Target, a putative DNA binding protein from Enterobacterales: MNPERLKSARKTAKLSQEKLGVMAGIDEATARSRVSQYEKGFHTPSFELVKKFAMILNVPECYFYIVDDVFAAAVLQMYYTHQVPFLQHPDYEKLKQAEKLVDQLQKLIVELTNNSLR

Starting binder, a 92-residue minibinder: QKFKDLDKADVYLFDDDDDDPDVTIYIELGPGFYIQIYKKGDKLRFVATFKDKNGELKDVVVDVPYDKGNLDKLDEAALKKAAKIVLEKAEQ

Backbone model:
């Protein structure tokens, strides 16, 4: 994990080291210490903990593992806009179509459920 | 895992929290093995973090009363003496 990515994401979210650690489930007595160590690279958080940091800080998990700063910024941009520029893989288009069909199905189920004269 | 000589340990000062002007003091006992010291209200909090036999991180926390007027008078010898207490508790 790239420690500078964790620190940058935490500062952008305006969270203290202690607050981030507590939100991620680290004991209050050690939360500041643990997050400080992860940001210094003295210890590496488990992947389970990295997933919690990503969710709290609103970044994709892969962000923490990108060495190149320009590429990391591009990945964040794609994440926040839900756009993937220049991606033309057939599996991506099929996934987008499947997501759309699932959304449509979910809306239909809600409509049928709300028709509660049954 | 015991360190060879606490008296030869390096002491580092970092500003780790932008919202808190107090610095974090690190005592390096070996590669990746540190005791952290920072202000917590009216106390100094000492935290030793180490890996157990299973590779899991474990912590020992000791809080020591802190005299605000004496921060500049804290020396390495006093800090290392308190760190020895933390390490002895971590070994139990």
């Amino acid at each position: 994990m790239n420690p500078e990515r964790l620190k940058s994401a935490r500062k952008t979210a305006k969270l203290s080291q202690e607050k981030l650690g507590v939100m991620a489930g680290i004991d209050e007595a050690t939360a500041r210490s643990r997050v400080s160590q992860y940001e210094k690279g003295f210890h590496t958080p488990s992947f389970e903990l990295v997933k919690k940091f990503a969710m709290i800080l609103n970044v994709p998990e892969c962000y923490f593992y990108i060495v190149d700063d320009v590429f990391a910024a591009a990945v964040l941009q794609m994440y926040y806009t839900h756009q993937v520029p220049f991606l033309q893989h057939p599996d991506y288009e099929k996934l987008k179509q499947a997501e759309k069909l699932v959304d449509q199905l979910q809306k239909l189920i809600v409509e049928l459920t709300n028709n509660s004269l049954r | 895992q015991k360190f060879k000589d606490l008296d030869k340990a390096d002491v580092y000062l970092f500003d780790d929290d932008d919202d808190d002007p107090d610095v974090t003091i690190y005592i390096e006992l070996g590669p990746g093995f540190y005791i952290q010291i920072y202000k917590k209200g009216d106390k100094l909090r000492f935290v030793a973090t180490f890996k157990d036999k299973n590779g899991e991180l474990k912590d020992v926390v000791v809080d020591v009363p802190y005299d605000k007027g004496n921060l500049d008078k804290l020396d390495e010898a006093a800090l290392k003496k308190a760190a020895k207490i933390v390490l002895e508790k971590a070994e139990q």

The site is a largely helical surface with adjoining loops. The target presents charged side chains (E18, E28, R32, R34, K40), polar ones (T30, S33, S36, Q37) and the rings of Y38, F42 and H43. The binder meets it with five strands and their connecting loops. All structures and effects here are computed, and none is confirmed by experiment. Each variant is compared with the parent sequence, the best design up to that point.

The first variant combines Y38F and V47A. Binder Y38, on strand 3, lies against target R32, and V47, on strand 4, against target S33. The pair is predicted to be harmful. F38 still meets R32, but A47 hardly reaches S33, and binder T49 shifts its packing from target Q37 to H43. The smaller alanine may leave a gap, though the missing tyrosine hydroxyl could also matter.

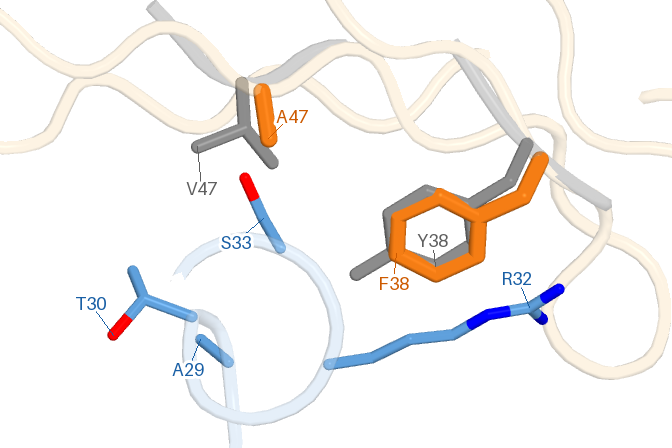
Y38F and V47A near target A29, T30, R32 and S33, with old side chains in gray, new ones in orange and target residues in blue. Here and below, any dashes link polar atoms that lie close in one sampled model; the text goes by what most predictions agree on, which may be fewer bonds.

F14D and T49I come next. F14, on strand 1, rests on target K40, while T49, on strand 4, hydrogen bonds to target Q37. Together they are predicted to be helpful, and this variant becomes the parent sequence. D14 adds a salt bridge to K40. I49 packs across target S33, R34, Q37 and H43, with a backbone hydrogen bond to H43. Charge pairing and broader packing are both plausible reasons, and their shares cannot be separated.

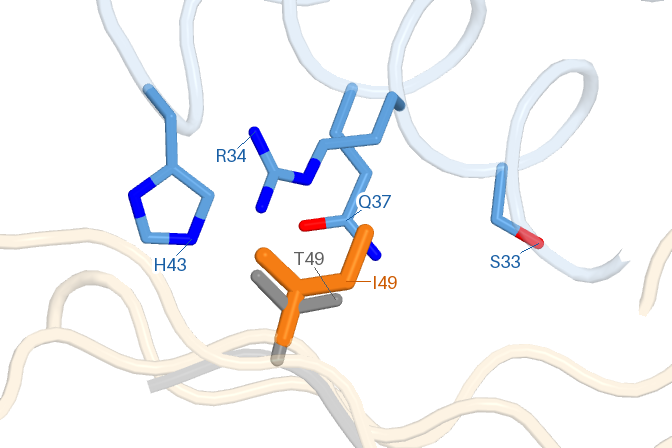
T49I with target S33, R34, Q37 and H43.

Another variant carries Y26D, K58R and V61E. Y26, on strand 2, hydrogen bonds to target S36 and covers K40 and F42. On strand 5, K58 grazes target R34 and V61 touches A29. The prediction is that this set is harmful. D26 pairs with K40, bonds to Q37 and still touches F42; R58 has no lasting contact, and E61 stays on A29. Binder D18 and Q36 lose their links to target K11 and Q37. A small carboxylate may be a poor substitute for a ring beside F42.

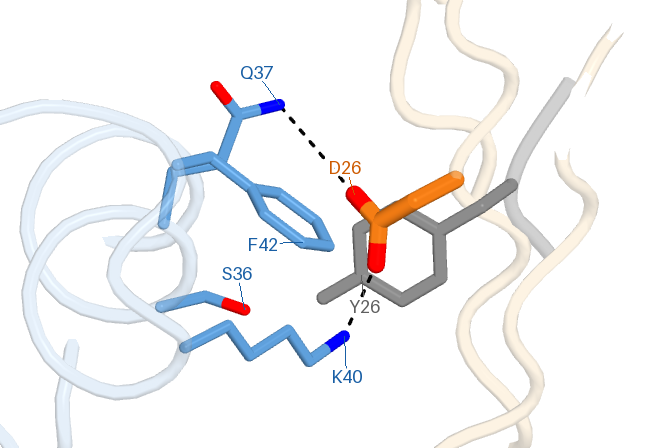
Y26D with target S36, Q37, K40 and F42.

K39Y and L57H alter strands 3 and 5. K39 only brushes target R32, whereas L57 nestles among target R34, Y38 and H43 and makes a backbone hydrogen bond to R34. This combination is predicted to be harmful. Y39 remains marginal, and H57 keeps only faint contact with R34 and H43. Losing the leucine's nonpolar packing is the likelier cause.

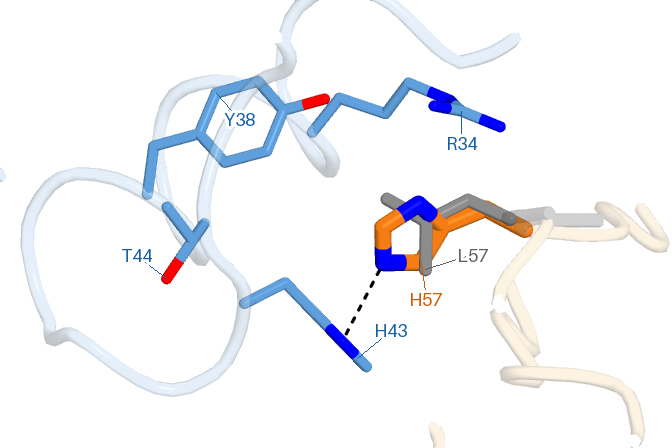
L57H with target R34, Y38, H43 and T44.

D17S, D19P and D20N change the acidic loop after strand 1, alongside L57K. D17 skims target K11, D19 touches S16, and D20 pairs with R32 and bonds to the Q17 backbone. L57 sits among target R34, Y38 and H43. The effect is predicted to be very harmful, and no reliable complex emerges. Removing negative charge opposite a basic surface and placing a lysine beside R34 could both contribute.

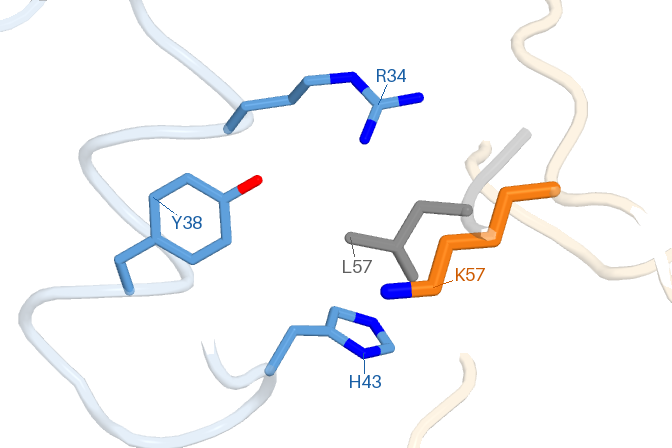
L57K with target R34, Y38 and H43.

D18E and V47I each add one carbon. Loop residue D18 forms a salt bridge with target K11, and V47 contacts target S33. The two are predicted to be harmful. E18 and I47 keep the same partners, so the contacts do not explain the decline.

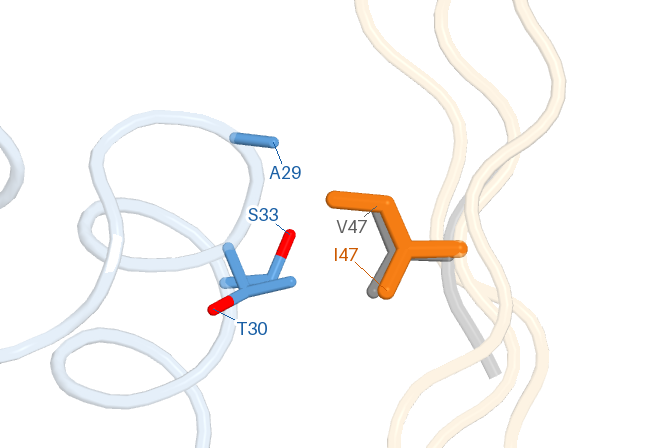
V47I with target A29, T30 and S33.

The next variant joins D14N, D18A, I49L and L57F. The aspartates pair with target K40 and K11, respectively, while I49 and L57 share the patch around target R34 and H43. A strongly harmful effect is predicted, with no dependable placement of the binder. The mutations remove charges that supported salt bridges and reshape neighboring nonpolar side chains, and either change might unsettle the interface.

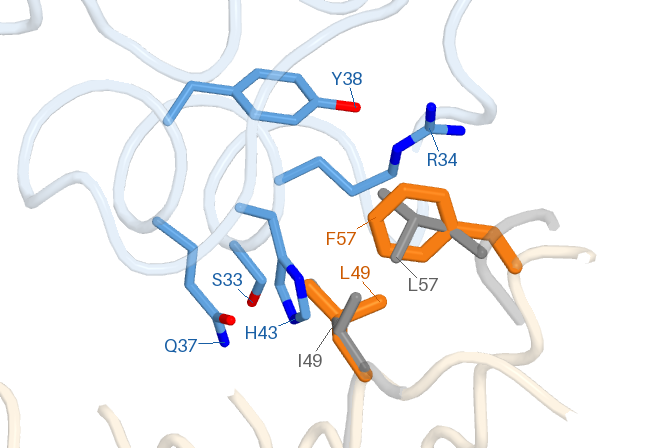
I49L and L57F with target S33, R34, Q37, Y38 and H43.

Y34H and V61A replace a strand 3 residue lying on target F42 and a strand 5 residue lying on target A29. They are predicted to be harmless, with about the same result as the parent sequence, which is retained. H34 and A61 keep those contacts, suggesting that smaller side chains suffice. Elsewhere, binder D16 and V47 pick up target S36 and T30, while D14 loses its packing on K40 and Q36 its bond to Q37.

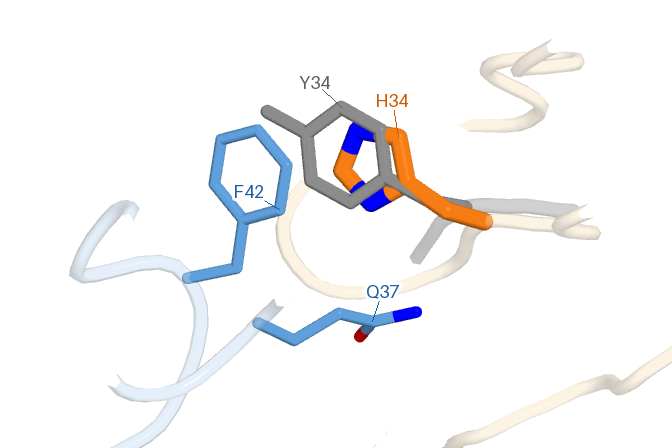
Y34H with target Q37 and F42.

Y38R and V47N put polar groups where the binder's tyrosine meets target R32 and its valine meets S33. This is predicted to be severely harmful, and the complex cannot be modelled with confidence. An arginine facing R32 would bring like charges together, while asparagine gives up a nonpolar surface.

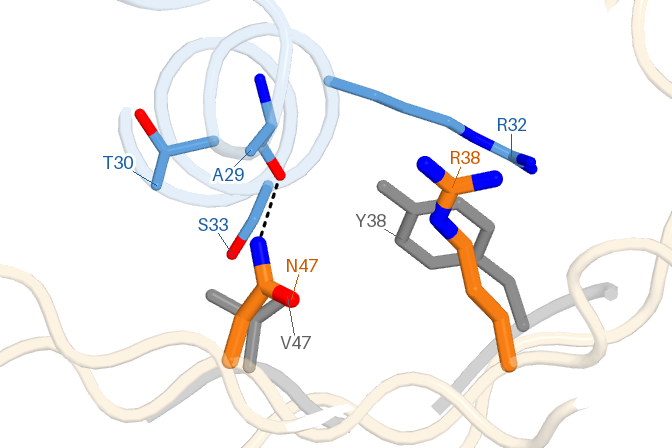
V47N and Y38R with target A29, T30, R32 and S33.

D16V, G32F and D59E are tested together. In the binder's loops, D16 lightly touches target Q17 and the G32 backbone hydrogen bonds to target H43. D59, on strand 5, touches target T30 and pairs with R34. The variant is predicted to be harmful. E59 keeps its salt bridge and adds a hydrogen bond to T30, but F32 trades the backbone bond for packing and V16 makes no stable contact. The acidic loop rearranges, with D17 replacing D18 at target K11 and D20 losing its bridge to R32. Binder Q36 also loses its bond to Q37. These losses may outweigh the gains.

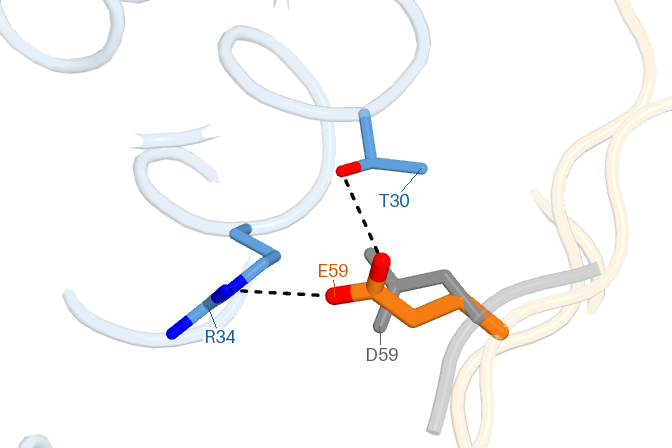
D59E with target T30 and R34.

D16N, Q36L and D59N form the next set. D16 is at the edge of target Q17; Q36, on strand 3, touches target S33 and hydrogen bonds to S36 and Q37; D59 meets T30 and R34. The predicted effect is very harmful, leaving no credible bound arrangement. Leucine cannot make the glutamine's side-chain hydrogen bonds, and asparagine cannot form a salt bridge with R34, so either loss is a reasonable suspect.

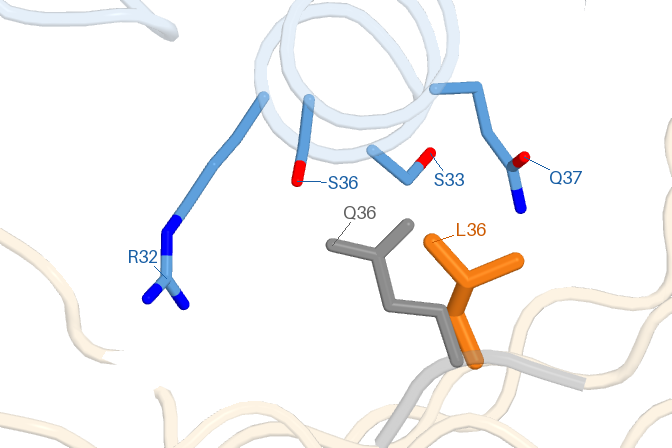
Q36L with target R32, S33, S36 and Q37.

D16N and V47N now appear as a pair, replacing a slight contact with target Q17 and the packing on target S33. They are predicted to be harmful. N16 finds no regular partner, while N47 hydrogen bonds to S33 and the A29 backbone. Those bonds may not repay the cost of burying an amide. Since a complex still forms in this prediction, the larger setbacks seen earlier with each mutation probably involve the accompanying changes.

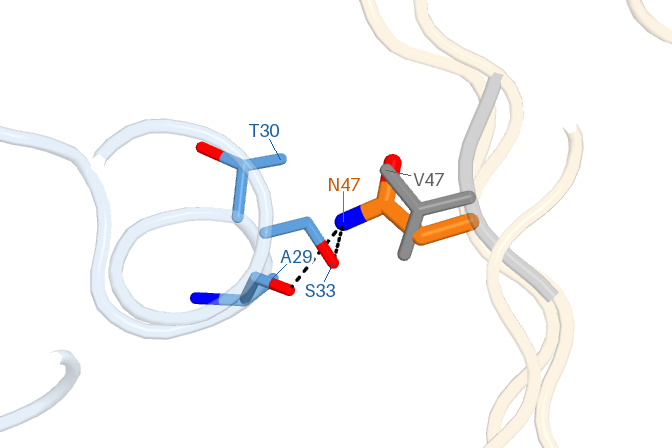
V47N with target A29, T30 and S33.

D18E returns with L57K, altering the residue paired with target K11 and the leucine among target R34, Y38 and H43. The combination is predicted to be highly harmful, and the binder has no trustworthy position. D18E did not prevent a modelled complex when paired with V47I, which points toward the lysine, probably because it brings positive charge to a packing site beside R34.

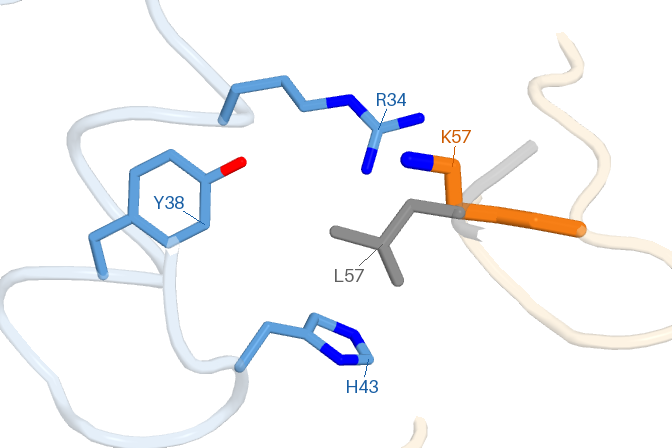
L57K with target R34, Y38 and H43.

P21D and Y26F are combined with Y34H and V61A. Loop residue P21 has no consistent target contact. Y26 bonds to target S36 and covers K40 and F42, Y34 also meets F42, and V61 meets A29. The set is predicted to be helpful, and all four mutations enter the parent sequence. F26 keeps the ring packing without the hydrogen bond, H34 and A61 keep their partners, and D21 makes no steady contact. V47 also reaches target T30. Because Y34H and V61A were neutral together, the gain may come from P21D or Y26F, though the contacts offer no clear explanation.

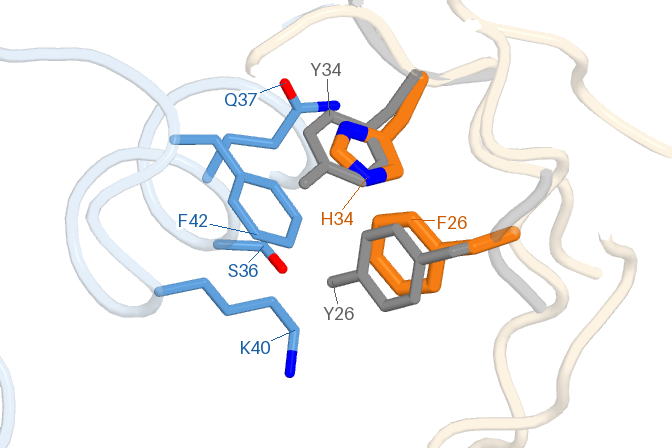
Y26F and Y34H with target S36, Q37, K40 and F42.

Another variant brings D14S, D17E, G32D and R45K. In the current parent sequence, D14 and D17 pair with target K40 and K11, and G32 bonds to H43 through its backbone. R45, on strand 4, pairs with target E28 and lies on A29. These mutations are predicted to be harmful. S14 keeps just a hydrogen bond to K40, E17 disengages, and D32 and K45 only graze H43 and A29. Binder K40 also loses its bridge to target E28, and Q36 its bond to Q37. The spread of lost polar links probably explains the result, and shows that keeping a charge need not keep a salt bridge.

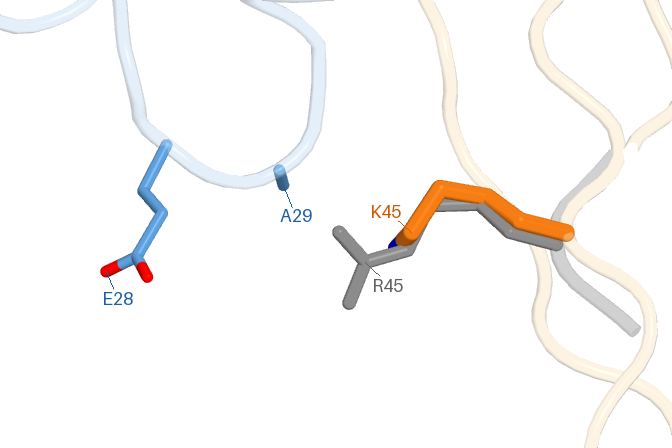
R45K with target E28 and A29.

D16F, T24S and Y38W follow. D16 now hydrogen bonds to target Q17, while T24, on strand 2, bonds to target R32 and Y38 rests against it. The trio is predicted to be helpful and is carried into the parent sequence. F16 packs on R32 and S36 and bonds to Q17 through its backbone. W38 spans R32 and S33, and S24 no longer holds a contact. Binder D15 and D17 gain backbone bonds to target K40 and R10. Aromatic rings suit arginine's long chain and flat charged tip, so enclosing R32 is a plausible benefit, although no single mutation is isolated.

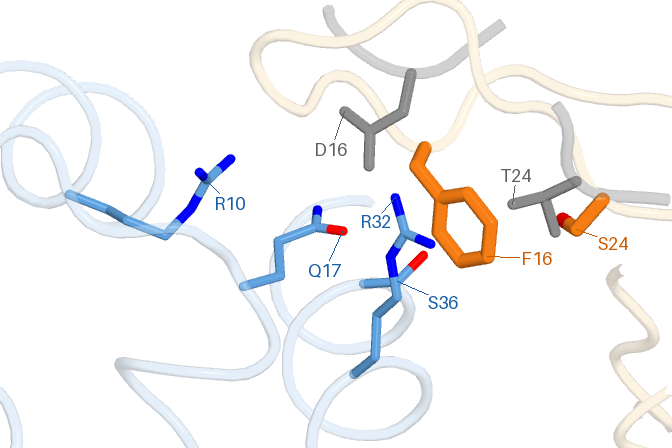
D16F and T24S with target R10, Q17, R32 and S36.

V23P and F33V change residues on strands 2 and 3 that have no sustained contact with the target. The pair is predicted to be harmful. P23 just reaches target R32, and V33 stays uninvolved. Binder D20, D21 and D22 gain contacts, but F16 loses its hold on target Q17 and R32, and D15 its bond to K40. The effect is probably indirect: proline may distort the strand and neighboring loop, and valine may support the fold less well.

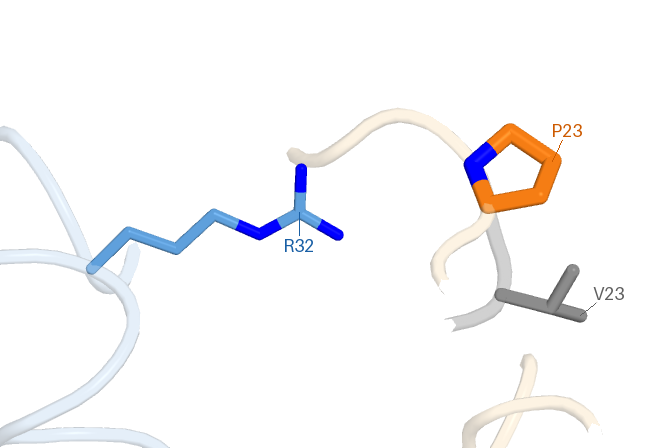
V23P with target R32.

R45E and L57F replace the arginine that pairs with target E28 and bonds to the A29 backbone, and the leucine against target R34, Y38 and H43. They are predicted to be very harmful, yielding no convincing complex. Glutamate would be expected to repel E28, and phenylalanine may be too bulky for the leucine's place.

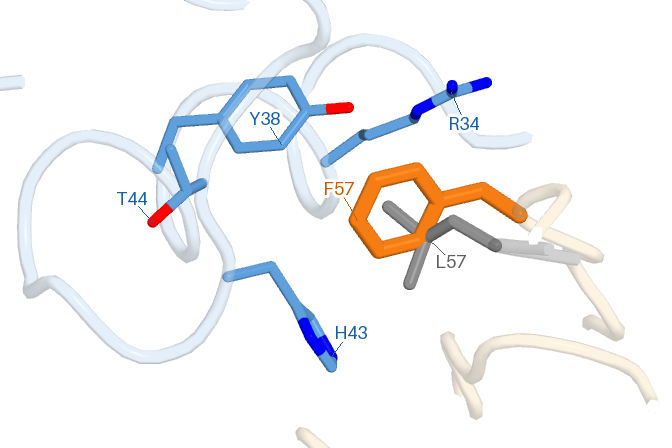
L57F with target R34, Y38, H43 and T44.

The best design is the D16F, T24S and Y38W variant, which also carries F14D, T49I, P21D, Y26F, Y34H and V61A. It is predicted to be far better than the starting binder, with a confidently modelled interface.

Final binder: QKFKDLDKADVYLDDFDDDDDDVSIFIELGPGFHIQIWKKGDKLRFVAIFKDKNGELKDVAVDVPYDKGNLDKLDEAALKKAAKIVLEKAEQ

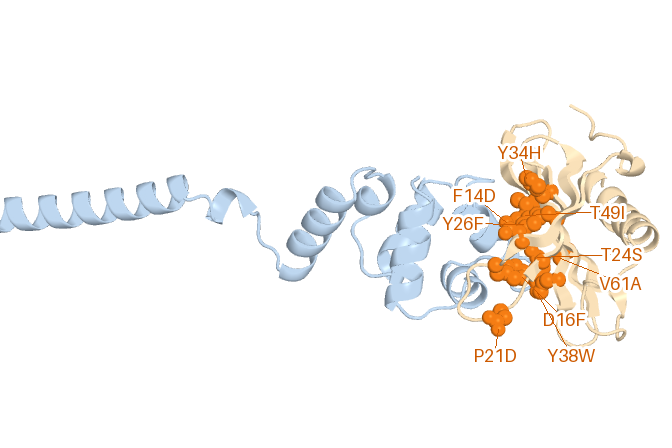
The whole final complex, with the target in pale blue, the binder in pale orange and side chains that differ from the start as orange spheres.

For this target, the predictions favor nonpolar and aromatic packing supported by matched charges. Binder I49 and L57 cover the patch around target R34 and H43, and V47 fits against T30 and S33. F16 and W38 flank target R32, while the rings of F26 and H34 meet F42. The favored polar contacts include binder Q36 with target S33, S36 and Q37, and the G32 backbone with H43. Aspartates at 14 and 59 pair with target K40 and R34, and the acidic loop from 17 to 22 faces K7, R10, K11 and R32. Binder K40 and R45 answer the target's acidic E18 and E28.

Most mutations are tested in groups, so the cautions are inferences. The predictions disfavor every variant that replaces L57, V47, R45, Q36, G32 or D59, as well as those that strip several charges from the loop or put proline in strand 2. They especially discourage like charges across the interface, such as arginine at 38, lysine at 57 or glutamate at 45. Position 61 appears to need no more than alanine, and extra hydrogen bonds do not reliably make up for lost packing.